User: The target is a bacterial YgiT-type zinc finger domain protein.

Target sequence: MKCMKCGADAVKGFTTDVTDLGNCLIIVRNVPCYKCEECAEVIYTGDTIRKLEAIIEQAKKALSDIAVVDYGKYAA

Starting nanobody, numbered sequentially along the chain: QVQLQESGGGLVQPGGSLRLSCAASGFIFDFPIMSWVRQAPGEGREWVSYITYLGYRKYYADSVKGRFTIARDNVKNTLYLLMDSLKSDDTAVYYCARHEYYGTNGYPYDEEAVWGQGTQVTVSS

Folding the sequences together gives this model.
């Protein structure tokens, strides 16, 4: 996959996704992605975004200031 | 095949407001990433805003930040763009799009995107 920002190759990998909801910080580890080897661009597929947001939605129900979860535990 | 249909464009005076709508039909898939893109006469396409499925991520181009609001209704499969404080520079054809790739520090990718037909917005006195 080519990075649209710099034109370098983006390769399959994993990343840590951090979402700050203001009252809760949600950290999702091992999120599948493409990473650009030359810049900081991380690319998610639509399916990954759908799953990631479902994970975030569930994790915020824990009523904690910080939640750390693994993407793979919620993978179908 | 998924089809996208924009509406709500028109002629408005500077400082005015419009609400654009984009209805999705075809498959009953949730659209994980949807966006608004505009094209002024003689210009290239300019992305305006995008939103993820649950709306935990919303992004706006600097040129519209604070004036435009993106929203989606996943029950109706409809995307909205609420445009306030319109300026003549906002005159363009506005397209909605569905994307399959999303750059977390940038903007949605055009690869495998589905585009609507466009709706004209004209800001003129």
């Amino acid at each position: 996959m080519k990075c649209m920002k710099c034109g370098a190759d983006a390769v399959k990998g994993f990343t840590t996704d951090v979402t700050d909801l203001g009252n809760c910080l949600i950290i999702v580890r091992n999120v599948p992605c493409y990473k650009c080897e030359e810049c900081a661009e991380v690319i998610y597929t639509g399916d990954t975004i759908r799953k990631l947001e479902a994970i975030i939605e569930q994790a915020k129900k824990a009523l904690s200031d910080i939640a750390v979860v693994d993407y793979g535990k919620y993978a179908a | 095949q998924v089809q996208l249909q924009e509406s709500g464009g028109g002629l408005v005076q500077p400082g005015g407001s419009l609400r654009l709508s984009c209805a999705a039909s075809g498959f009953i898939f949730d659209f994980p990433i949807m966006s608004w893109v505009r094209q002024a006469p003689g210009e290239g396409r300019e992305w305006v805003s995008y939103i993820t499925y649950l709306g935990y991520r919303k992004y706006y181009a600097d040129s519209v930040k604070g004036r435009f609001t993106i929203a989606r209704d996943n029950v109706k499969n409809t995307l909205y763009l609420l445009m306030d404080s319109l300026k003549s520079d906002d005159t363009a054809v506005y397209y909605c799009a569905r994307h399959e790739y999303y750059g977390t520090n940038g903007y949605p990718y055009d690869e495998e995107a589905v585009w609507g037909q466009g709706t004209q917005v004209t800001v003129s006195s």

Model: All structures and outcomes here are computed rather than measured, so real binding may differ.

User: What does Y107->H do in the binder's CDR3?

Model: Y107->H is predicted to be helpful. The tyrosine rests against target M4, which the smaller histidine only grazes. Elsewhere, binder Y53 gains contact with target R50, while binder I33 leaves target I49. These shifts do not clearly explain the gain. This candidate becomes the baseline.

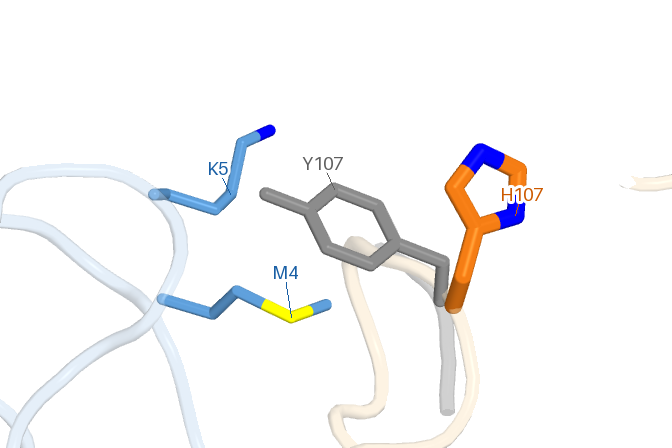
Y107->H beside target M4 and K5, with the old side chain gray, the new one orange and target residues blue. Dashes in these pictures mark polar contacts in a single prediction; the discussion ignores those that don't recur across predictions.

User: What about Y109->S in the same loop?

Model: Y109->S is predicted to be harmless, with no real gain. The tyrosine lies against target M1, C3, M4 and I43 and hydrogen-bonds to E41 and the M4 backbone. Serine keeps only the M4 packing, while the backbone of binder T104 gains a bond to target E41. The ring seems dispensable despite its reach. The baseline keeps Y109.

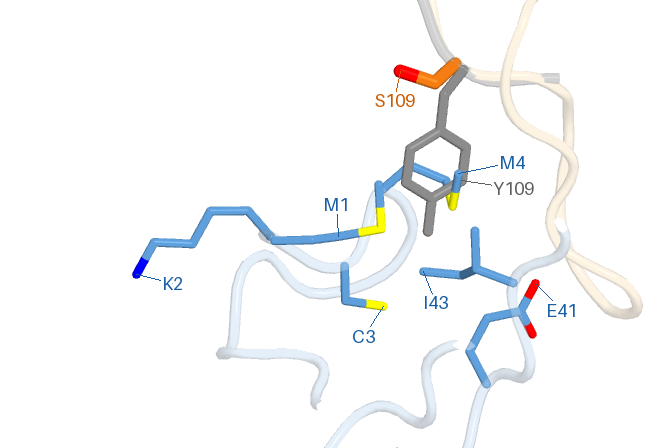
Y109->S with target M1, C3, M4, E41 and I43.

User: How does T52->Y/L54->I/E100->D fare?

Model: This combination is predicted to be very harmful. In the baseline, CDR2 residues T52 and L54 hydrogen-bond to target E53 and contact target I49 and E57, respectively, while CDR3 residue E100 pairs its backbone with target G46. The candidate has no reliable placement on the target, so its contacts are unknown and the blame cannot be divided. It is dropped.

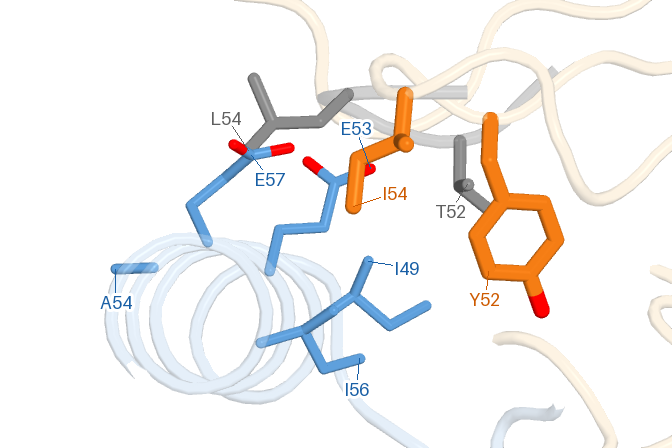
L54->I and T52->Y near target I49, E53 and E57.

User: And E111->F in CDR3?

Model: The prediction for E111->F is neutral. The glutamate only brushes target M1, and phenylalanine finds no lasting partner, so the added hydrophobic surface appears to go unused. Binder T52 also loses its packing against target I49. The baseline stands.

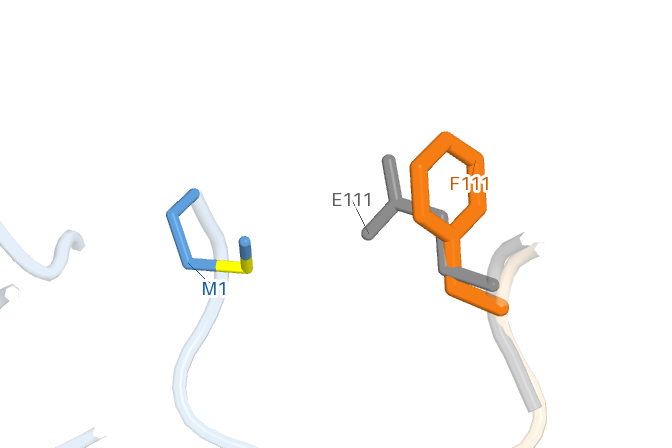
E111->F beside target M1.

User: What happens with Y56->K in CDR2?

Model: Y56->K is predicted to be harmful. The tyrosine covers target L21, E53 and I56 and hydrogen-bonds to E57 and K60. Lysine still touches target E53 and forms a salt bridge with E57, but brings its positive charge close to K60. Binder Y53 and L54 also lose contacts with this helix. Repulsion and lost hydrophobic packing probably outweigh the salt bridge, and Y56 stays.

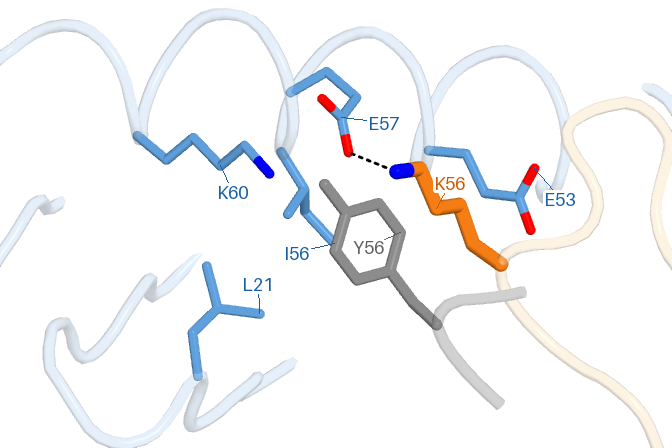
Y56->K among target L21, E53, I56, E57 and K60.

User: What does P32->Y do in CDR1?

Model: P32->Y is predicted to be strongly harmful. Proline sits against target G46, whereas tyrosine holds no stable contact. Binder I33, Y56 and H107 gain some packing without rescuing the candidate. Glycine allows a close approach, and a large ring may not fit where proline does. The baseline keeps P32.

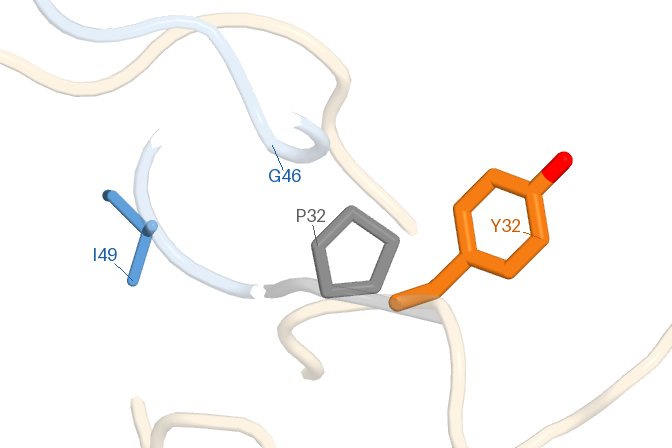
P32->Y near target G46 and I49.

User: How about G103->T in CDR3?

Model: A harmful effect is predicted for G103->T. Glycine skims target E41, V42 and I43, and threonine settles against E41. Binder Y102 and Y109 gain contacts, but neighboring T104 loses a hydrogen bond to the backbone of target V42. A branched side chain may disturb the loop's fit along this strand. The change is not kept.

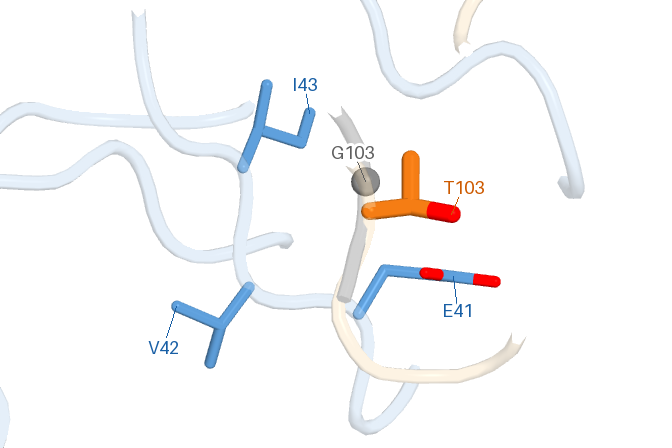
G103->T alongside target E41, V42 and I43.

User: What comes of R57->S/E100->S/Y101->P?

Model: Together they are predicted to be very harmful. In CDR2, S57 gives up arginine's salt bridge to target D17. In CDR3, S100 loses the backbone bond to target G46, and P101 trades the tyrosine's packing on target M1, I43 and T45 for a faint touch on D47. The binder also shifts on the target. Proline may distort the backbone pairing, but no single change is isolated, and none is kept.

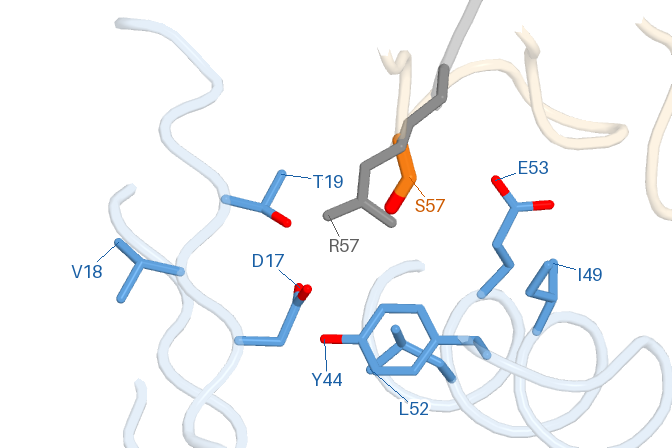
R57->S with target D17, T19, Y44, I49 and E53.

User: And T52->N/E100->I/H107->M?

Model: This set is also predicted to be severely harmful. In the baseline, binder T52 engages target I49 and E53, binder E100 bonds to target G46, and binder H107 grazes target M4. The candidate cannot be positioned with confidence, leaving no new contacts to explain the result. The baseline is unchanged.

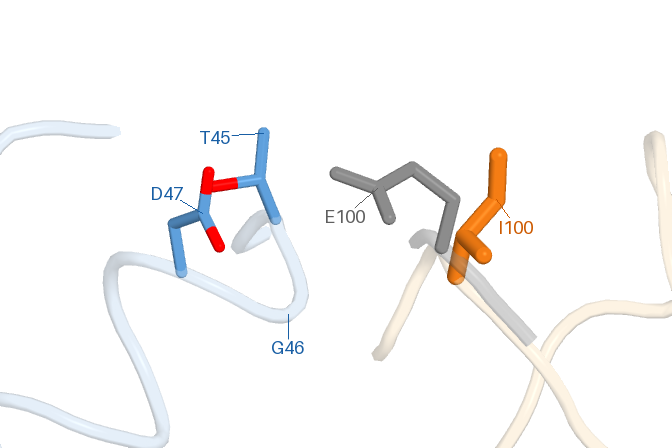
E100->I near target T45, G46 and D47.

User: What does T52->Y do alone?

Model: By itself, T52->Y is predicted to be very harmful. Threonine touches target I49 and hydrogen-bonds to E53, while tyrosine touches both without that bond. Binder Y53 loses its contacts with target R50 and E53, and binder Y56 loses its bond to target E57. The ring probably crowds CDR2 away from the helix, which could also account for the earlier combination containing it. T52 stays.

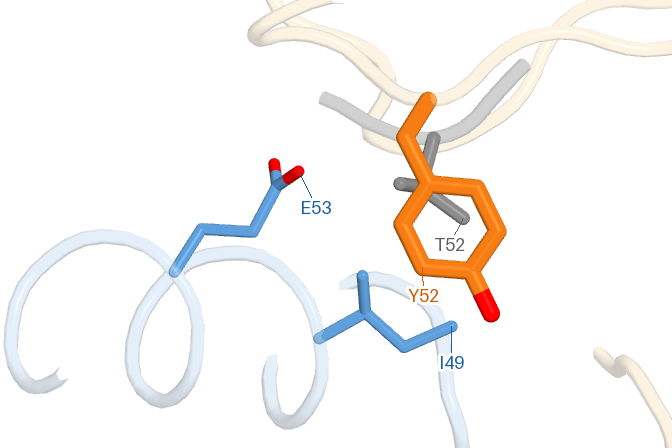
T52->Y beside target I49 and E53.

User: What about its neighbor, Y53->D?

Model: Y53->D is predicted to be harmless, about level with the baseline. Aspartate loses the ring's contact with target R50 but keeps the backbone hydrogen bond to target E53, and the backbone of binder G55 adds a bond to that glutamate. The change is not carried forward.

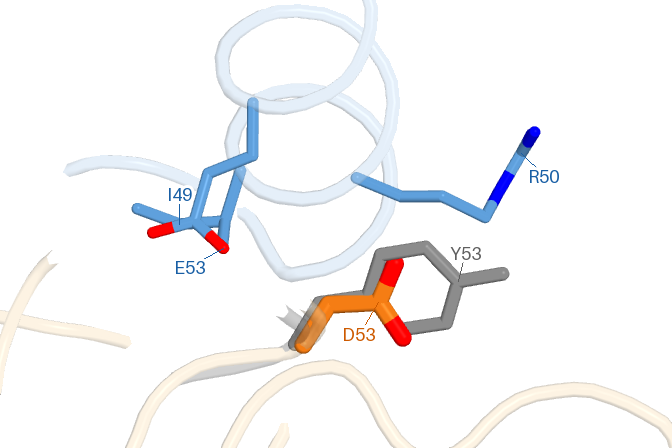
Y53->D with target I49, R50 and E53.

User: And Y53->W?

Model: Y53->W likewise comes out neutral in the prediction. Tryptophan preserves both the contact with target R50 and the backbone bond to target E53, while binder I33 and H107 gain packing. Such different side chains faring alike suggests that the backbone matters most here. The baseline retains Y53.

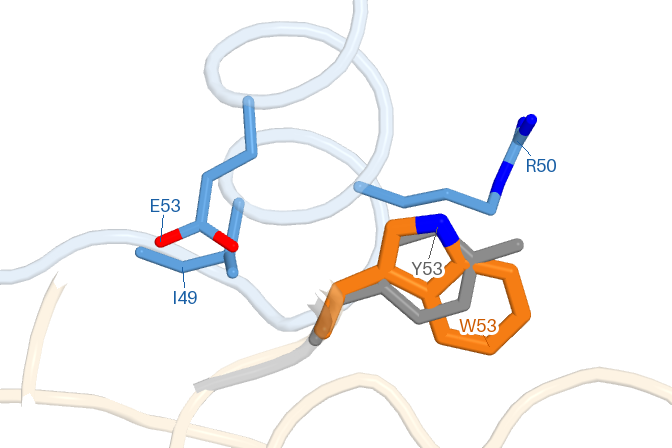
Y53->W with target I49, R50 and E53.

User: How does F29->D in CDR1 fare?

Model: F29->D is predicted to be helpful. Phenylalanine has no consistent target contact, but aspartate lies against target R50 and hydrogen-bonds to it through its own backbone. Binder R57 also gains a bond to the backbone of target V18. A negative charge plausibly suits the nearby arginine, although no salt bridge appears. D29 joins H107 in the baseline.

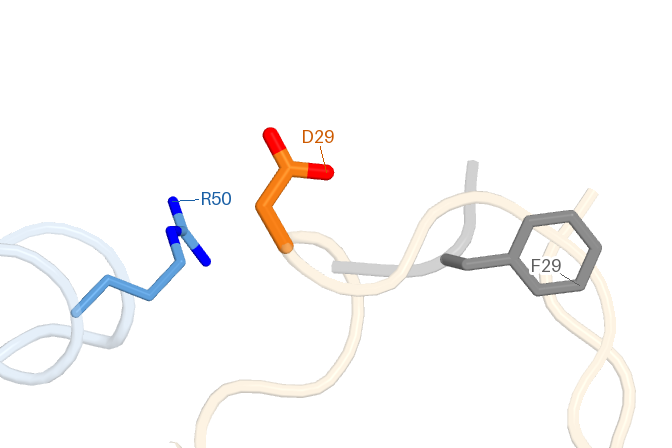
F29->D beside target R50, with the old binder overlaid on the new pose.

User: What does H99->D do in CDR3?

Model: H99->D is predicted to be harmful. Neither residue holds a contact with the target, so the effect looks indirect, perhaps through the loop's shape. Binder Y102 replaces T104 against target Y44, binder N105 loses its bond to the backbone of target A40, and binder Y53 leaves target R50. H99 stays.

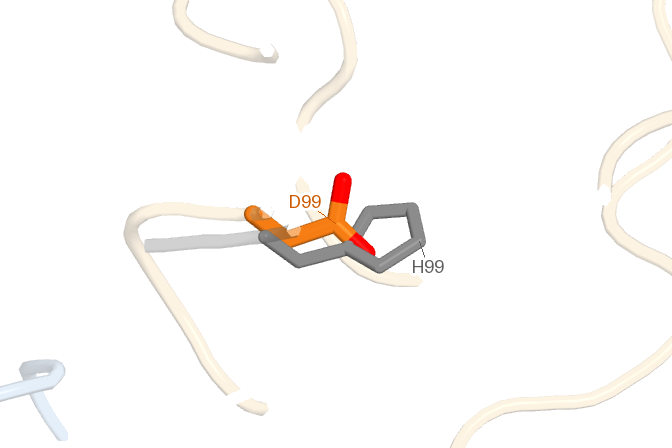
H99->D, with no target residue near enough to draw.

User: What about L54->S in CDR2?

Model: The prediction for L54->S is strongly harmful. Like leucine, serine touches target E53 and bonds to it through the backbone, and it adds a side-chain bond. Yet binder Y53, Y56 and R57 lose interactions with target R50, E53 and V18, respectively, and new CDR3 contacts do not compensate. Leucine's bulk may help keep CDR2 in shape. The candidate is set aside.

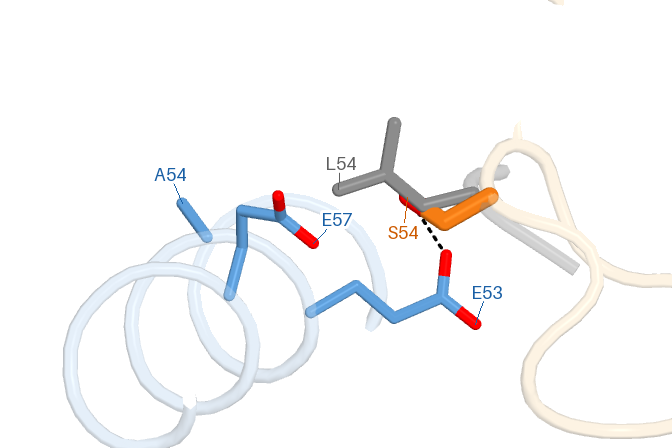
L54->S near target E53, A54 and E57.

User: What happens with P32->W/Y56->D/Y109->M?

Model: These changes are predicted to be very harmful together. Binder W32 loses proline's contact with target G46. Binder D56 gives up tyrosine's hydrogen bonds and most of its packing, and puts a negative charge near target E53 and E57. Binder M109 still touches target M4 and I43 but loses the hydrogen bonds. Earlier single changes make positions 32 and 56 the likelier causes, though this candidate cannot separate them. The baseline holds.

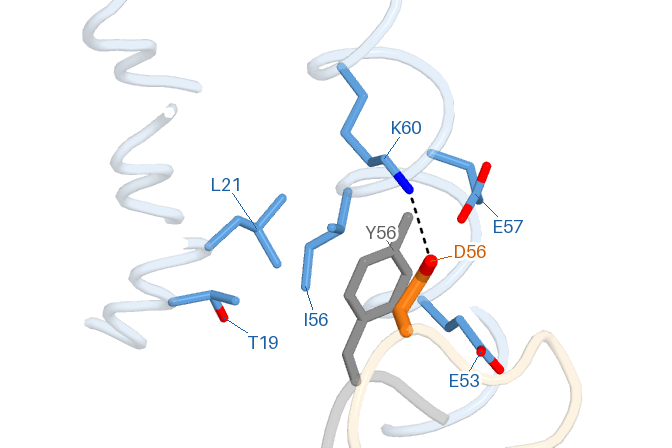
Y56->D among target T19, L21, E53, I56, E57 and K60.

User: And P32->A?

Model: P32->A is predicted to be harmless but no improvement. Alanine keeps the contact with target G46 and also reaches I49 and R50. Binder R57 swaps its bonds to target V18 and T19 for a salt bridge with target E53, which loses its bond to the backbone of binder Y56. Set against tyrosine and tryptophan, this suggests that small size matters more than proline's rigidity. P32 remains.

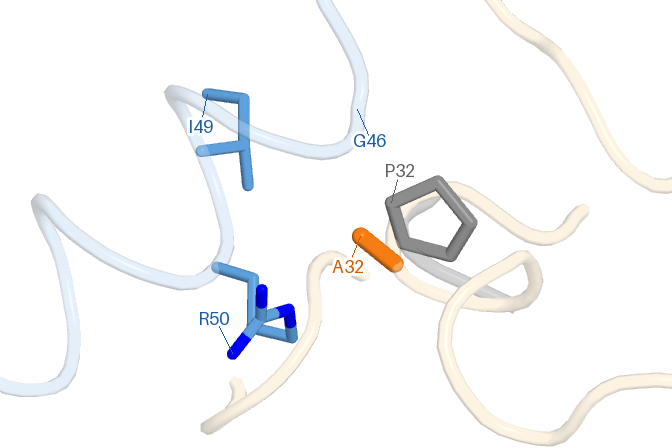
P32->A beside target G46, I49 and R50.

User: How does E100->Q/Y102->I/G103->S fare in CDR3?

Model: The combination is predicted to be helpful. Binder Q100 keeps the backbone pairing with target G46. Binder I102, like the tyrosine, pairs with the backbone of target Y44 and rests against I49. Binder S103 hydrogen-bonds to target E41, which glycine only skims, while binder Y56 and R57 lose some hydrogen bonds. Serine may fit where branched threonine does not, and removing a negative charge may help, but the credit belongs to the set. All of it enters the baseline.

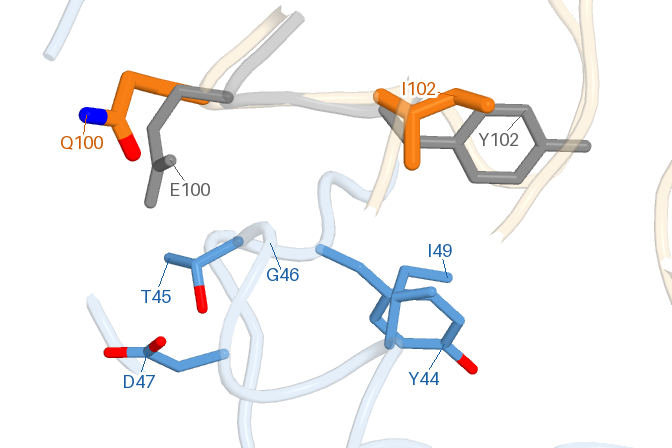
Y102->I and E100->Q along target Y44, T45, G46, D47 and I49.

User: Which design is best overall?

Model: The best carries F29->D/E100->Q/Y102->I/G103->S/Y107->H. It is predicted to be far better than the starting nanobody, with a confidently modelled interface.

Final sequence: QVQLQESGGGLVQPGGSLRLSCAASGFIDDFPIMSWVRQAPGEGREWVSYITYLGYRKYYADSVKGRFTIARDNVKNTLYLLMDSLKSDDTAVYYCARHQYISTNGHPYDEEAVWGQGTQVTVSS

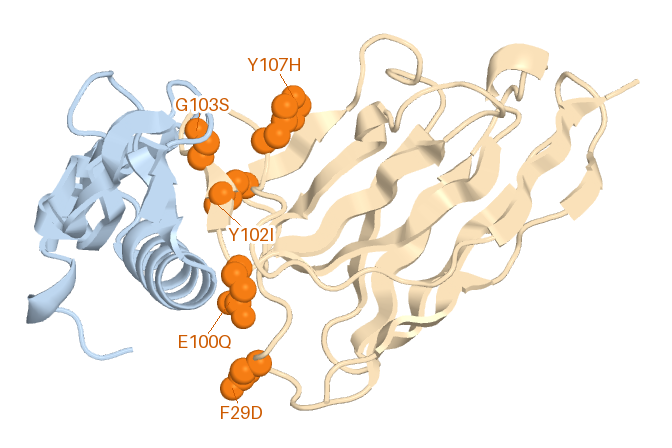
The whole final complex, with the target pale blue, the binder pale orange and side chains that differ from the start as orange spheres.

User: What does this target want from a binder?

Model: The predictions favor a binder that holds the target's helix with CDR2 and runs CDR3 along the adjoining strand. In CDR2, they favor compact, polar T52 and hydrophobic L54 at target E53, and aromatic Y56 reaching target L21, I56, E57 and K60. Binder R57 supplies a salt bridge to target D17, though its value is never isolated.

In CDR3, binder positions 100, 102 and 104 pair with the backbone of target G46, Y44 and V42, and binder Y101 covers target M1, I43 and T45. The binder's Q100, I102 and S103 are favored as a group, as is histidine at 99 and 107. CDR1 does best with a small residue at 32 against target G46 and aspartate at 29 beside target R50. Binder positions 53, 109 and 111 tolerate the single changes tried.

The predictions argue against bulky rings at binder positions 32 and 52, a charge in place of the ring at 56, serine at 54, aspartate at 99 and threonine at 103. They also suggest that a new hydrogen bond or salt bridge is a poor trade when it unsettles CDR2's fit against the helix.